# A helical minibinder against a Prevotella corrinoid adenosyltransferase

The binder covers a largely helical surface of a corrinoid adenosyltransferase from an unclassified Prevotella. Several methionines lie there, with an aspartate on one side, a lysine on the other and short strands nearby. All structures and outcomes here reflect what a computer model predicts for the interface, and none is a laboratory measurement.

Target sequence: MNKITTRRGDKGQTDLLDHQRVNKTDCRIEANGEIDELMALLGMLKAKPELPESMRIKIEHIQMMLMAVMKHVASSGATQVGILQADIDDMERYMNETPTEGCFRFVLPGHSPIEALMQLVRAKVRTVERRLCAVNAVIPLHPTVIIYINRLSDYLFFMASQA

Starting binder sequence: DEKEERAEELKRYFEEVEEYIEKAKESKGEEDLEEAVQEANSAFERLERFIDENEDDDDEEANEELDDAIQQLDDELLRVDYMALRAKLQ

The predicted pose of the binder on its target:
Amino acid sequence: MNKITTRRGDKGQTDLLDHQRVNKTDCRIEANGEIDELMALLGMLKAKPELPESMRIKIEHIQMMLMAVMKHVASSGATQVGILQADIDDMERYMNETPTEGCFRFVLPGHSPIEALMQLVRAKVRTVERRLCAVNAVIPLHPTVIIYINRLSDYLFFMASQA
Amino acid sequence: DEKEERAEELKRYFEEVEEYIEKAKESKGEEDLEEAVQEANSAFERLERFIDENEDDDDEEANEELDDAIQQLDDELLRVDYMALRAKLQ
Repeated sequence: MNKITTRRGDKGQTDLLDHQRVNKTDCRIEANGEIDELMALLGMLKAKPELPESMRIKIEHIQMMLMAVMKHVASSGATQVGILQADIDDMERYMNETPTEGCFRFVLPGHSPIEALMQLVRAKVRTVERRLCAVNAVIPLHPTVIIYINRLSDYLFFMASQA
Repeated sequence: DEKEERAEELKRYFEEVEEYIEKAKESKGEEDLEEAVQEANSAFERLERFIDENEDDDDEEANEELDDAIQQLDDELLRVDYMALRAKLQ
């Protein structure tokens, strides 16, 4: 038996952009794996025919921002994430100008297929936030990344309440 | 002349980045994809450096068009970066 027949992942390791092979349980791999699942959920939401075009555009933009976050994580904080700031400002502006203050009654997801999927997406964003915090605890990320993911959770909650 | 040569050289930098992005999109394996994406990112860094060294402060409209073109190219680069990262998550 020779080493060539062993797949690169067979020993529980994979690669990062910084040319390191790391354990698959590495916090950066865990975070990017969760973000990739979030990307897929956003794709499901974006693909719904009943979704307003304005929301579809916003969701695609969120996917682009998450790609930048994934690159930042994979580079151990080395790549630029300045493009996130404009989106943070936009999300905050939207929530401030749309007065639905604190009126989240404890409502079970399922009012509509869109609302239910948005609630699932929001929950996944919170999972991603925890994973990014775990990375940040050992490998400093640019502060804007944590701020962005936190605002995104609030933003999606707002969007779900308007659906 | 010098302004025309600069514009032609800028075009070549853009084309180099675009060529590596297309190579990444057509890659058939993880290693080929990773290499093409790495080359695209290196080419983009060279493009950025050329722009910094040759920036024309007096032409706001040209600079805005350039910024838009750079952003569009960066968006395409980010998409292939994502493809390479997904391949590594398997």

The 90-residue binder meets the target mainly through its third helix, which carries the changed positions from 71 onward. Those from 34 to 45 lie in its second helix. Each design is built from and compared with the baseline, the best design so far, and changes are dropped unless stated otherwise.

## The third helix and its neighbors

Changing glutamate 34 to leucine, arginine 79 to lysine and leucine 85 to proline appears to impair predicted binding severely. No reliable pose emerges. Binder Leu85 originally rests on target Met70 and Ala74, and proline, which lacks a backbone amide hydrogen, may disrupt the helix there. The other changes could also contribute.

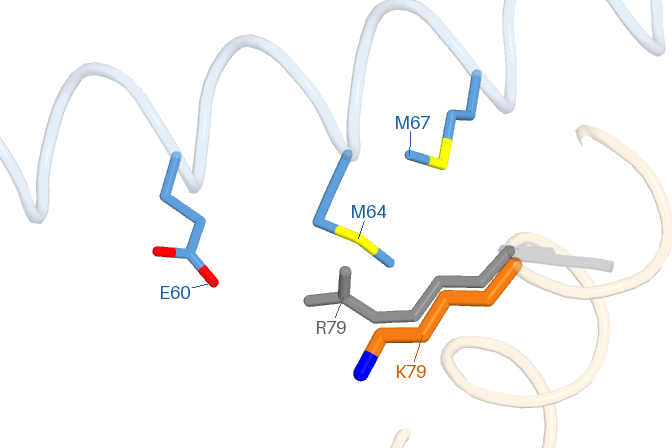
Arginine 79 to lysine near target Glu60, Met64 and Met67, with the old side chain gray, the new one orange and target residues blue. In every panel, a dashed line is a polar contact in that particular model; only those that persist from model to model count as bonds in the text.

The design with glutamate 34 to phenylalanine, leucine 85 to isoleucine and lysine 88 to leucine is predicted to be the stronger binder. In a shifted pose, binder Ile85 keeps target Met70 and Ala74 and adds Asn32 and Lys71. Binder Leu88 lies against target Leu16 and Leu17, where lysine made no steady contact, while Phe34 only grazes target His19. Broader nonpolar contact is a plausible cause, though no single change can be credited. All three carry forward into the new baseline.

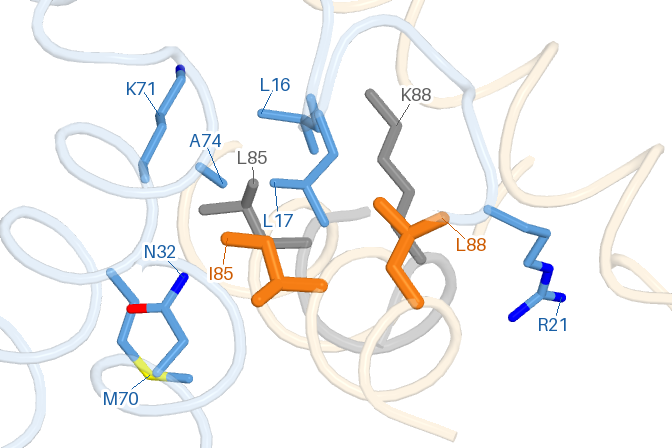
Leucine 85 to isoleucine and lysine 88 to leucine, with target Leu16, Leu17, Asn32, Met70, Lys71 and Ala74.

With glutamate 45 to aspartate, leucine 78 to methionine and arginine 79 to aspartate, the binder ends up binding much worse in the model. Binder Met78 keeps target Met67 and Ala68 but loses Lys71, and Asp75 leaves target Met64. Leucine may fit this patch more closely, and an acid at 79 may be unwelcome near target Glu60.

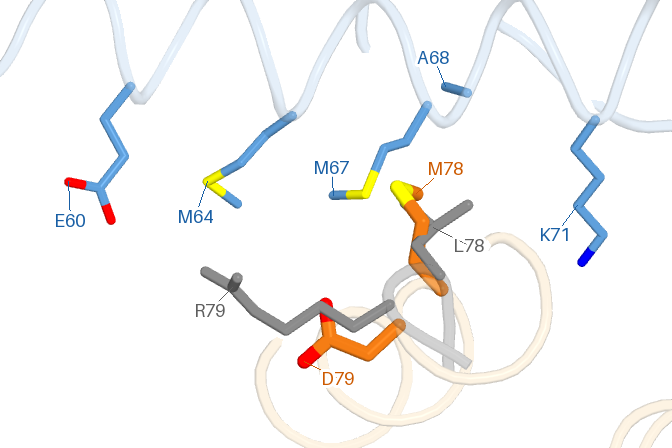
Leucine 78 to methionine and arginine 79 to aspartate, with target Glu60, Met64, Met67, Ala68 and Lys71.

## Around binder positions 78 to 89

Changing asparagine 41 to tryptophan, glutamate 45 to serine and leucine 89 to tyrosine appears to weaken predicted binding greatly. Binder Leu89 spans target Ile29, Asn32, Gly33 and Asp36, whereas tyrosine keeps only Asn32. Binder Trp41 gives up the hydrogen bond to target Lys71 and meets Arg8 and Gly9. Either bulky ring could be displacing the binder.

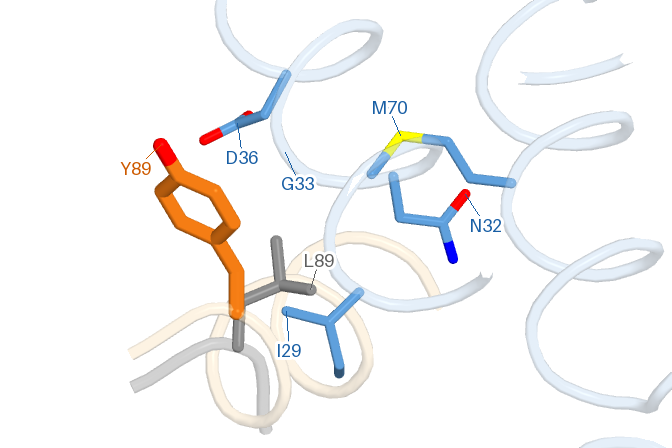
Leucine 89 to tyrosine, with target Ile29, Asn32, Gly33 and Asp36.

The design carrying leucine 77 to asparagine, alanine 84 to serine and leucine 89 to glutamate is predicted to be by far the weaker binder. It has no dependable pose. Binder positions 77 and 84 only skim the target in the baseline, so suspicion falls on Glu89, which would put a negative charge near target Asp36. Losing Leu77 might also loosen the binder's own fold.

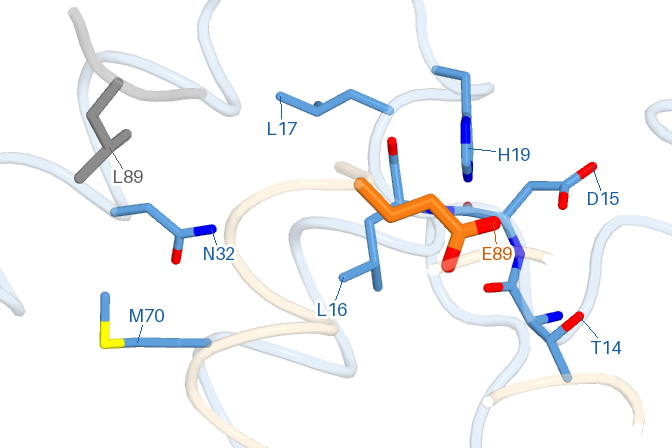
Leucine 89 to glutamate, overlaid on the baseline pose, with target Leu16, Leu17, Asn32 and Met70.

After serine 42 to aspartate, glutamate 45 to proline, leucine 78 to tyrosine and alanine 84 to glutamate, predicted binding ends up much worse. Binder Tyr78 retains target Ala68 and Lys71 but loses Met67. Binder Glu84 reaches target Leu17, while Leu88 loses target Leu16. A poorer fit at 78 and a proline in the second helix are both plausible causes.

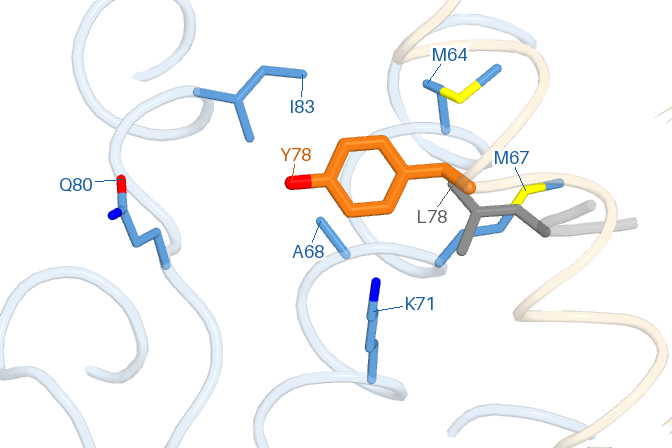
Leucine 78 to tyrosine, with target Met64, Met67, Ala68 and Lys71.

## The target's strands and Lys71

Changing aspartate 75 to asparagine, aspartate 81 to glutamate and leucine 88 to glutamate appears to impair predicted binding. Binder Asn75 still touches target Met64, and Glu81 keeps the salt bridge to target Lys71. Binder Glu88 trades target Leu16 and Leu17 for a salt bridge to Arg8 and hydrogen bonds to Thr14 and Asp15. These polar contacts, which compete with water, may not repay the lost leucine packing. Binder Asn41 also loses its hydrogen bond to target Lys71.

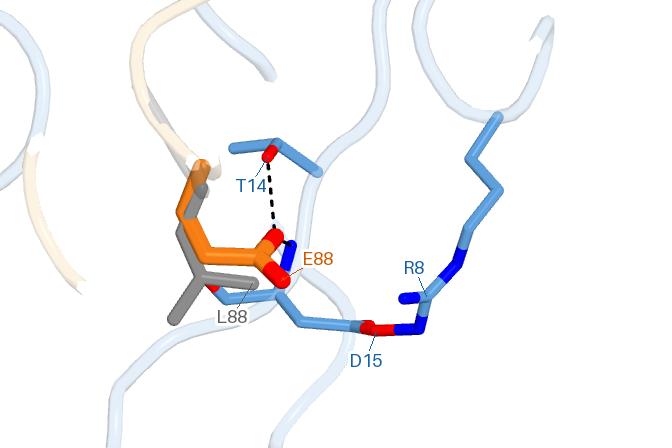
Leucine 88 to glutamate, with the baseline binder overlaid on the new pose, near target Arg8, Thr14 and Asp15.

The design with tyrosine 13 to histidine, glutamine 38 to alanine, glutamine 71 to glutamate and aspartate 75 to serine is predicted to be neither stronger nor weaker. Binder position 13, in the first helix, stays clear of the target. Binder Ala38 loses target His19 and Ser75 only brushes target Met64, which binder Arg79 now covers. The lost contacts seem dispensable, and the baseline stands.

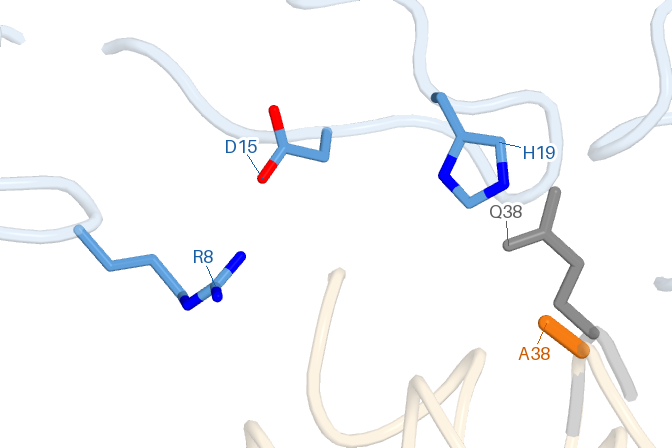
Glutamine 38 to alanine, with target Arg8, Asp15 and His19.

With leucine 77 to isoleucine, leucine 78 to phenylalanine, alanine 84 to glutamate and alanine 87 to glycine, modelled binding ends up far worse. No convincing pose forms. A ring may fit poorly where binder Leu78 meets target Met67, Ala68 and Lys71. Glycine could also destabilize the helix at binder position 87, whose backbone hydrogen-bonds to target Arg21 in the baseline.

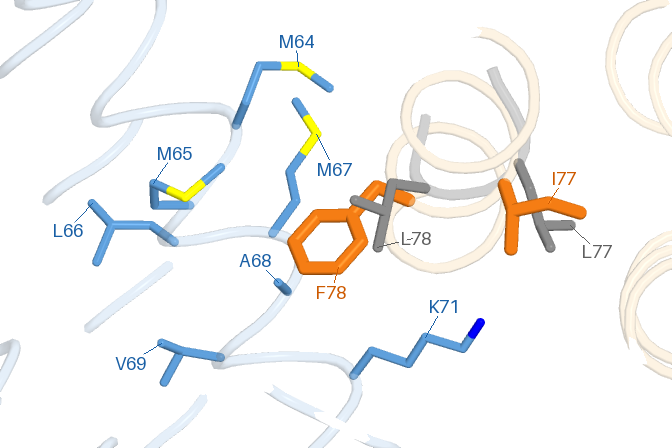
Leucine 78 to phenylalanine and leucine 77 to isoleucine, overlaid on the baseline pose, with target Met64, Met67, Ala68 and Lys71.

## Around target Asp36

Changing serine 42 to alanine, tyrosine 82 to aspartate and arginine 86 to glutamine appears to cut predicted binding sharply. The model cannot place the binder reliably. In the baseline, binder Tyr82 lies on target Met39, Met67 and Met70 and hydrogen-bonds to target Asp36, which also forms a salt bridge with binder Arg86. The changes remove both partners and would set like charges close together.

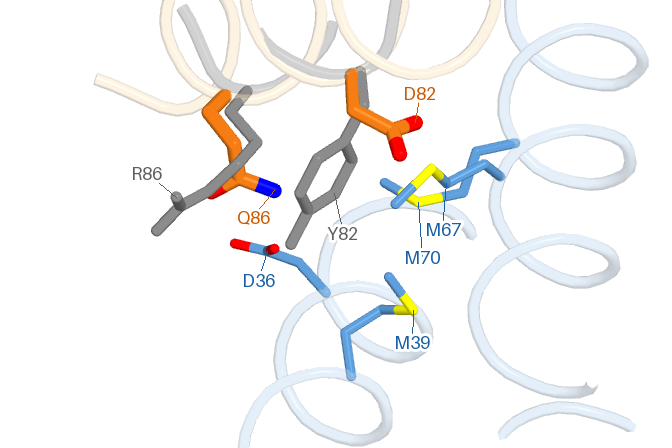
Tyrosine 82 to aspartate and arginine 86 to glutamine, overlaid on the baseline pose, with target Asp36, Met39, Met67 and Met70.

The design with tyrosine 82 to leucine, arginine 86 to lysine and leucine 89 to glutamate is expected to be much the weaker binder. Binder Lys86 preserves the salt bridge, but Leu82 loses target Met39 and the hydrogen bond to Asp36. Binder Glu89 keeps only target Ile29. A positive charge at 86 thus seems insufficient when its neighbors fit poorly.

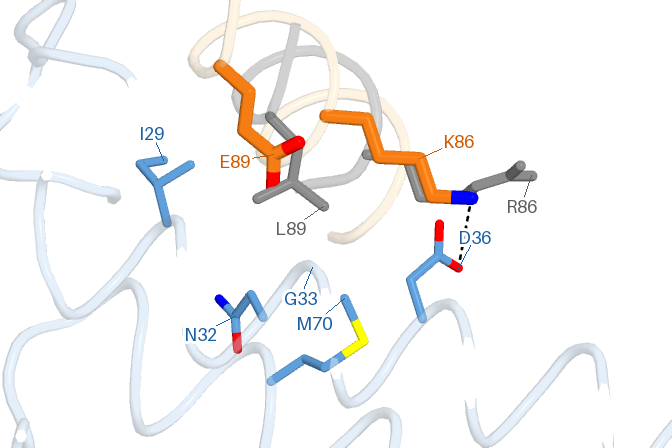
Leucine 89 to glutamate and arginine 86 to lysine, with target Ile29, Asn32, Gly33 and Asp36.

Given glutamate 45 to lysine, aspartate 81 to serine, tyrosine 82 to phenylalanine and leucine 89 to alanine, the binder ends up with far worse predicted binding. Binder Phe82 keeps the methionine contacts but has no hydroxyl for target Asp36. Binder Ser81 cannot form the salt bridge to target Lys71, and Ala89 leaves the patch around target Asn32. Any of these losses could matter.

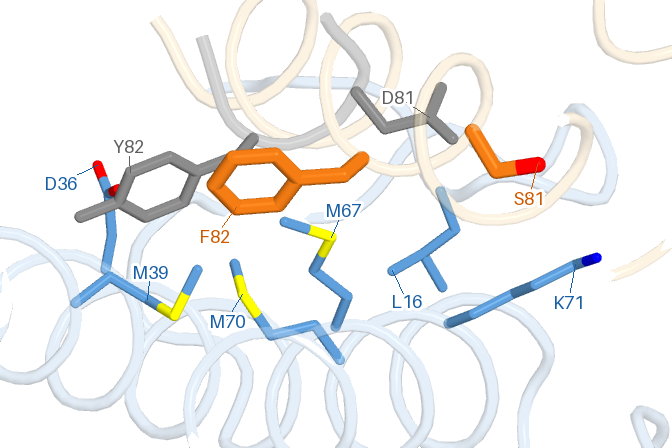
Tyrosine 82 to phenylalanine and aspartate 81 to serine, with target Asp36, Met39, Met67, Met70 and Lys71.

Changing glutamine 38 to asparagine, tyrosine 82 to phenylalanine and arginine 86 to tryptophan appears to do great harm to predicted binding. Binder Phe82 again covers the methionines, but Trp86 scarcely reaches target Asp36. That aspartate loses both its hydrogen bond and its salt bridge, a likely cost that ring packing does not offset.

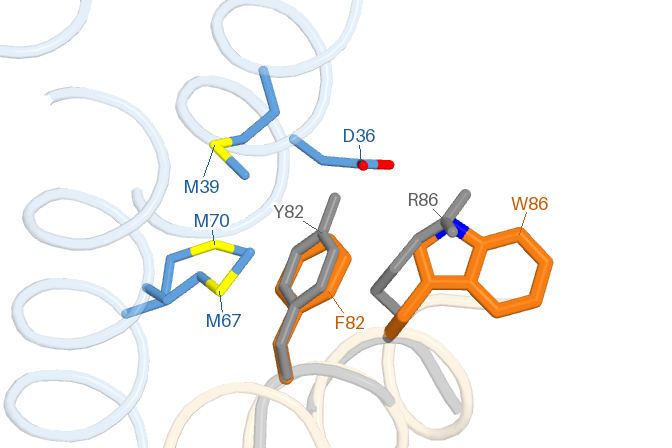
Tyrosine 82 to phenylalanine and arginine 86 to tryptophan, with the baseline binder overlaid on the new pose, near target Asp36, Met39, Met67 and Met70.

The design with tyrosine 82 to glycine, alanine 84 to valine and arginine 86 to asparagine is predicted to be a far weaker binder. It finds no trustworthy pose. Binder Gly82 offers the target methionines no side chain, and Asn86 offers target Asp36 no charge. Glycine and valine may also weaken the helix.

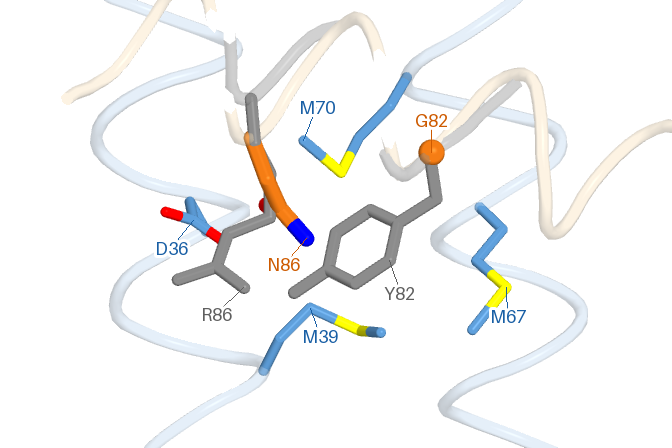
Tyrosine 82 to glycine and arginine 86 to asparagine, overlaid on the baseline pose, with target Asp36, Met39, Met67 and Met70.

## The second helix and target Met64

With glutamine 38 to glutamate, serine 42 to glutamate, arginine 79 to phenylalanine and arginine 86 to methionine, computed binding ends up much worse. Neither new glutamate holds a steady contact, while binder Phe79 settles on target Met67. Binder Met86 touches target Asp36 without a salt bridge, and Tyr82 loses its hydrogen bond there. An unpaired Asp36 is again a likely contributor.

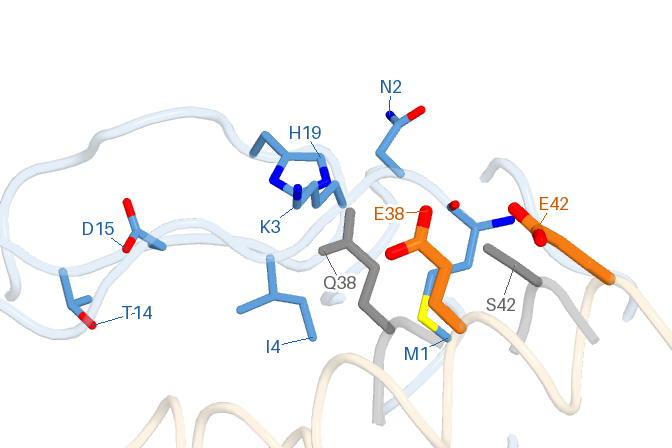
Glutamine 38 to glutamate and serine 42 to glutamate, with target Thr14, Asp15 and His19.

Changing glutamate 35 to alanine, alanine 36 to asparagine, aspartate 74 to tyrosine and aspartate 75 to lysine appears to improve predicted binding. Binder positions 35 and 36 remain off the interface, and Tyr74 lightly touches target Lys71 and Gln80. Binder Lys75 keeps target Met64 and adds Ile83, perhaps through its longer hydrocarbon stem. The pose shifts, with binder Arg79 gaining target Met64 and Ile85 losing target Asn32. These modest differences do not single out a cause. All four changes carry forward.

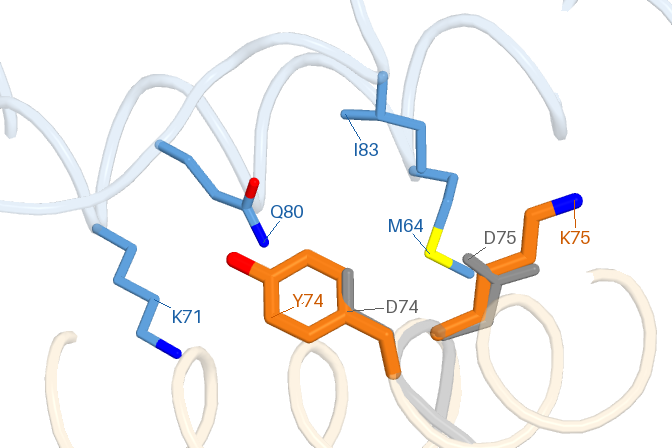
Aspartate 75 to lysine and aspartate 74 to tyrosine, with the baseline binder overlaid on the new pose, near target Met64, Lys71, Gln80 and Ile83.

## What the target wants from a binder

The best design overall adds those four changes to Phe34, Ile85 and Leu88. It is predicted to bind far better than the starting binder, and its interface is modelled with confidence.

Final binder sequence: DEKEERAEELKRYFEEVEEYIEKAKESKGEEDLFANVQEANSAFERLERFIDENEDDDDEEANEELDDAIQQLYKELLRVDYMAIRALLQ

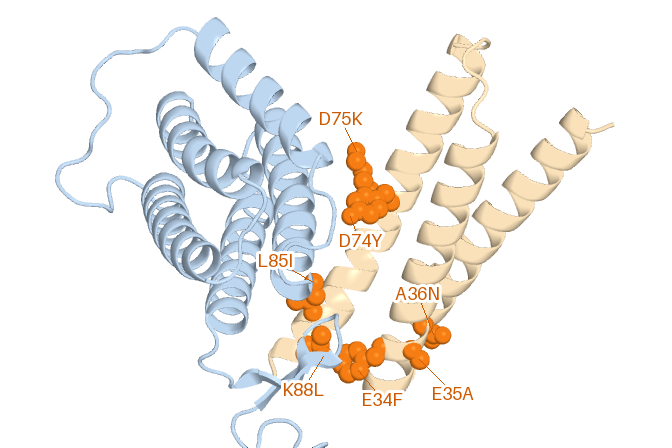
The final complex, with the target pale blue, the binder pale orange and side chains that differ from the start as orange spheres.

Because changes always come in groups, preferences at single positions remain inferences. The predictions favor a helix that pairs both charged target residues. Binder Tyr82 and Arg86 supply a hydroxyl and a positive charge to target Asp36, while the tyrosine ring covers Met39, Met67 and Met70. Binder Asp81 and Asn41 supply an acid and a hydrogen bond to target Lys71.

Around these, the predictions favor medium-sized aliphatic side chains on the binder: Leu78 against target Met64, Met67 and Ala68, Ile85 against Met70 and Ala74, Leu88 against Leu16 and Leu17, and Leu89 against Ile29 and Asn32. Lysine at binder position 75 may usefully extend the interface to target Ile83, whereas Gln38 seems optional.

The predictions disfavor designs that replace binder Tyr82, Arg86, Leu78 or Leu89, even conservatively, as well as those with glutamate at 88 or with proline or glycine introduced into the contacting helices.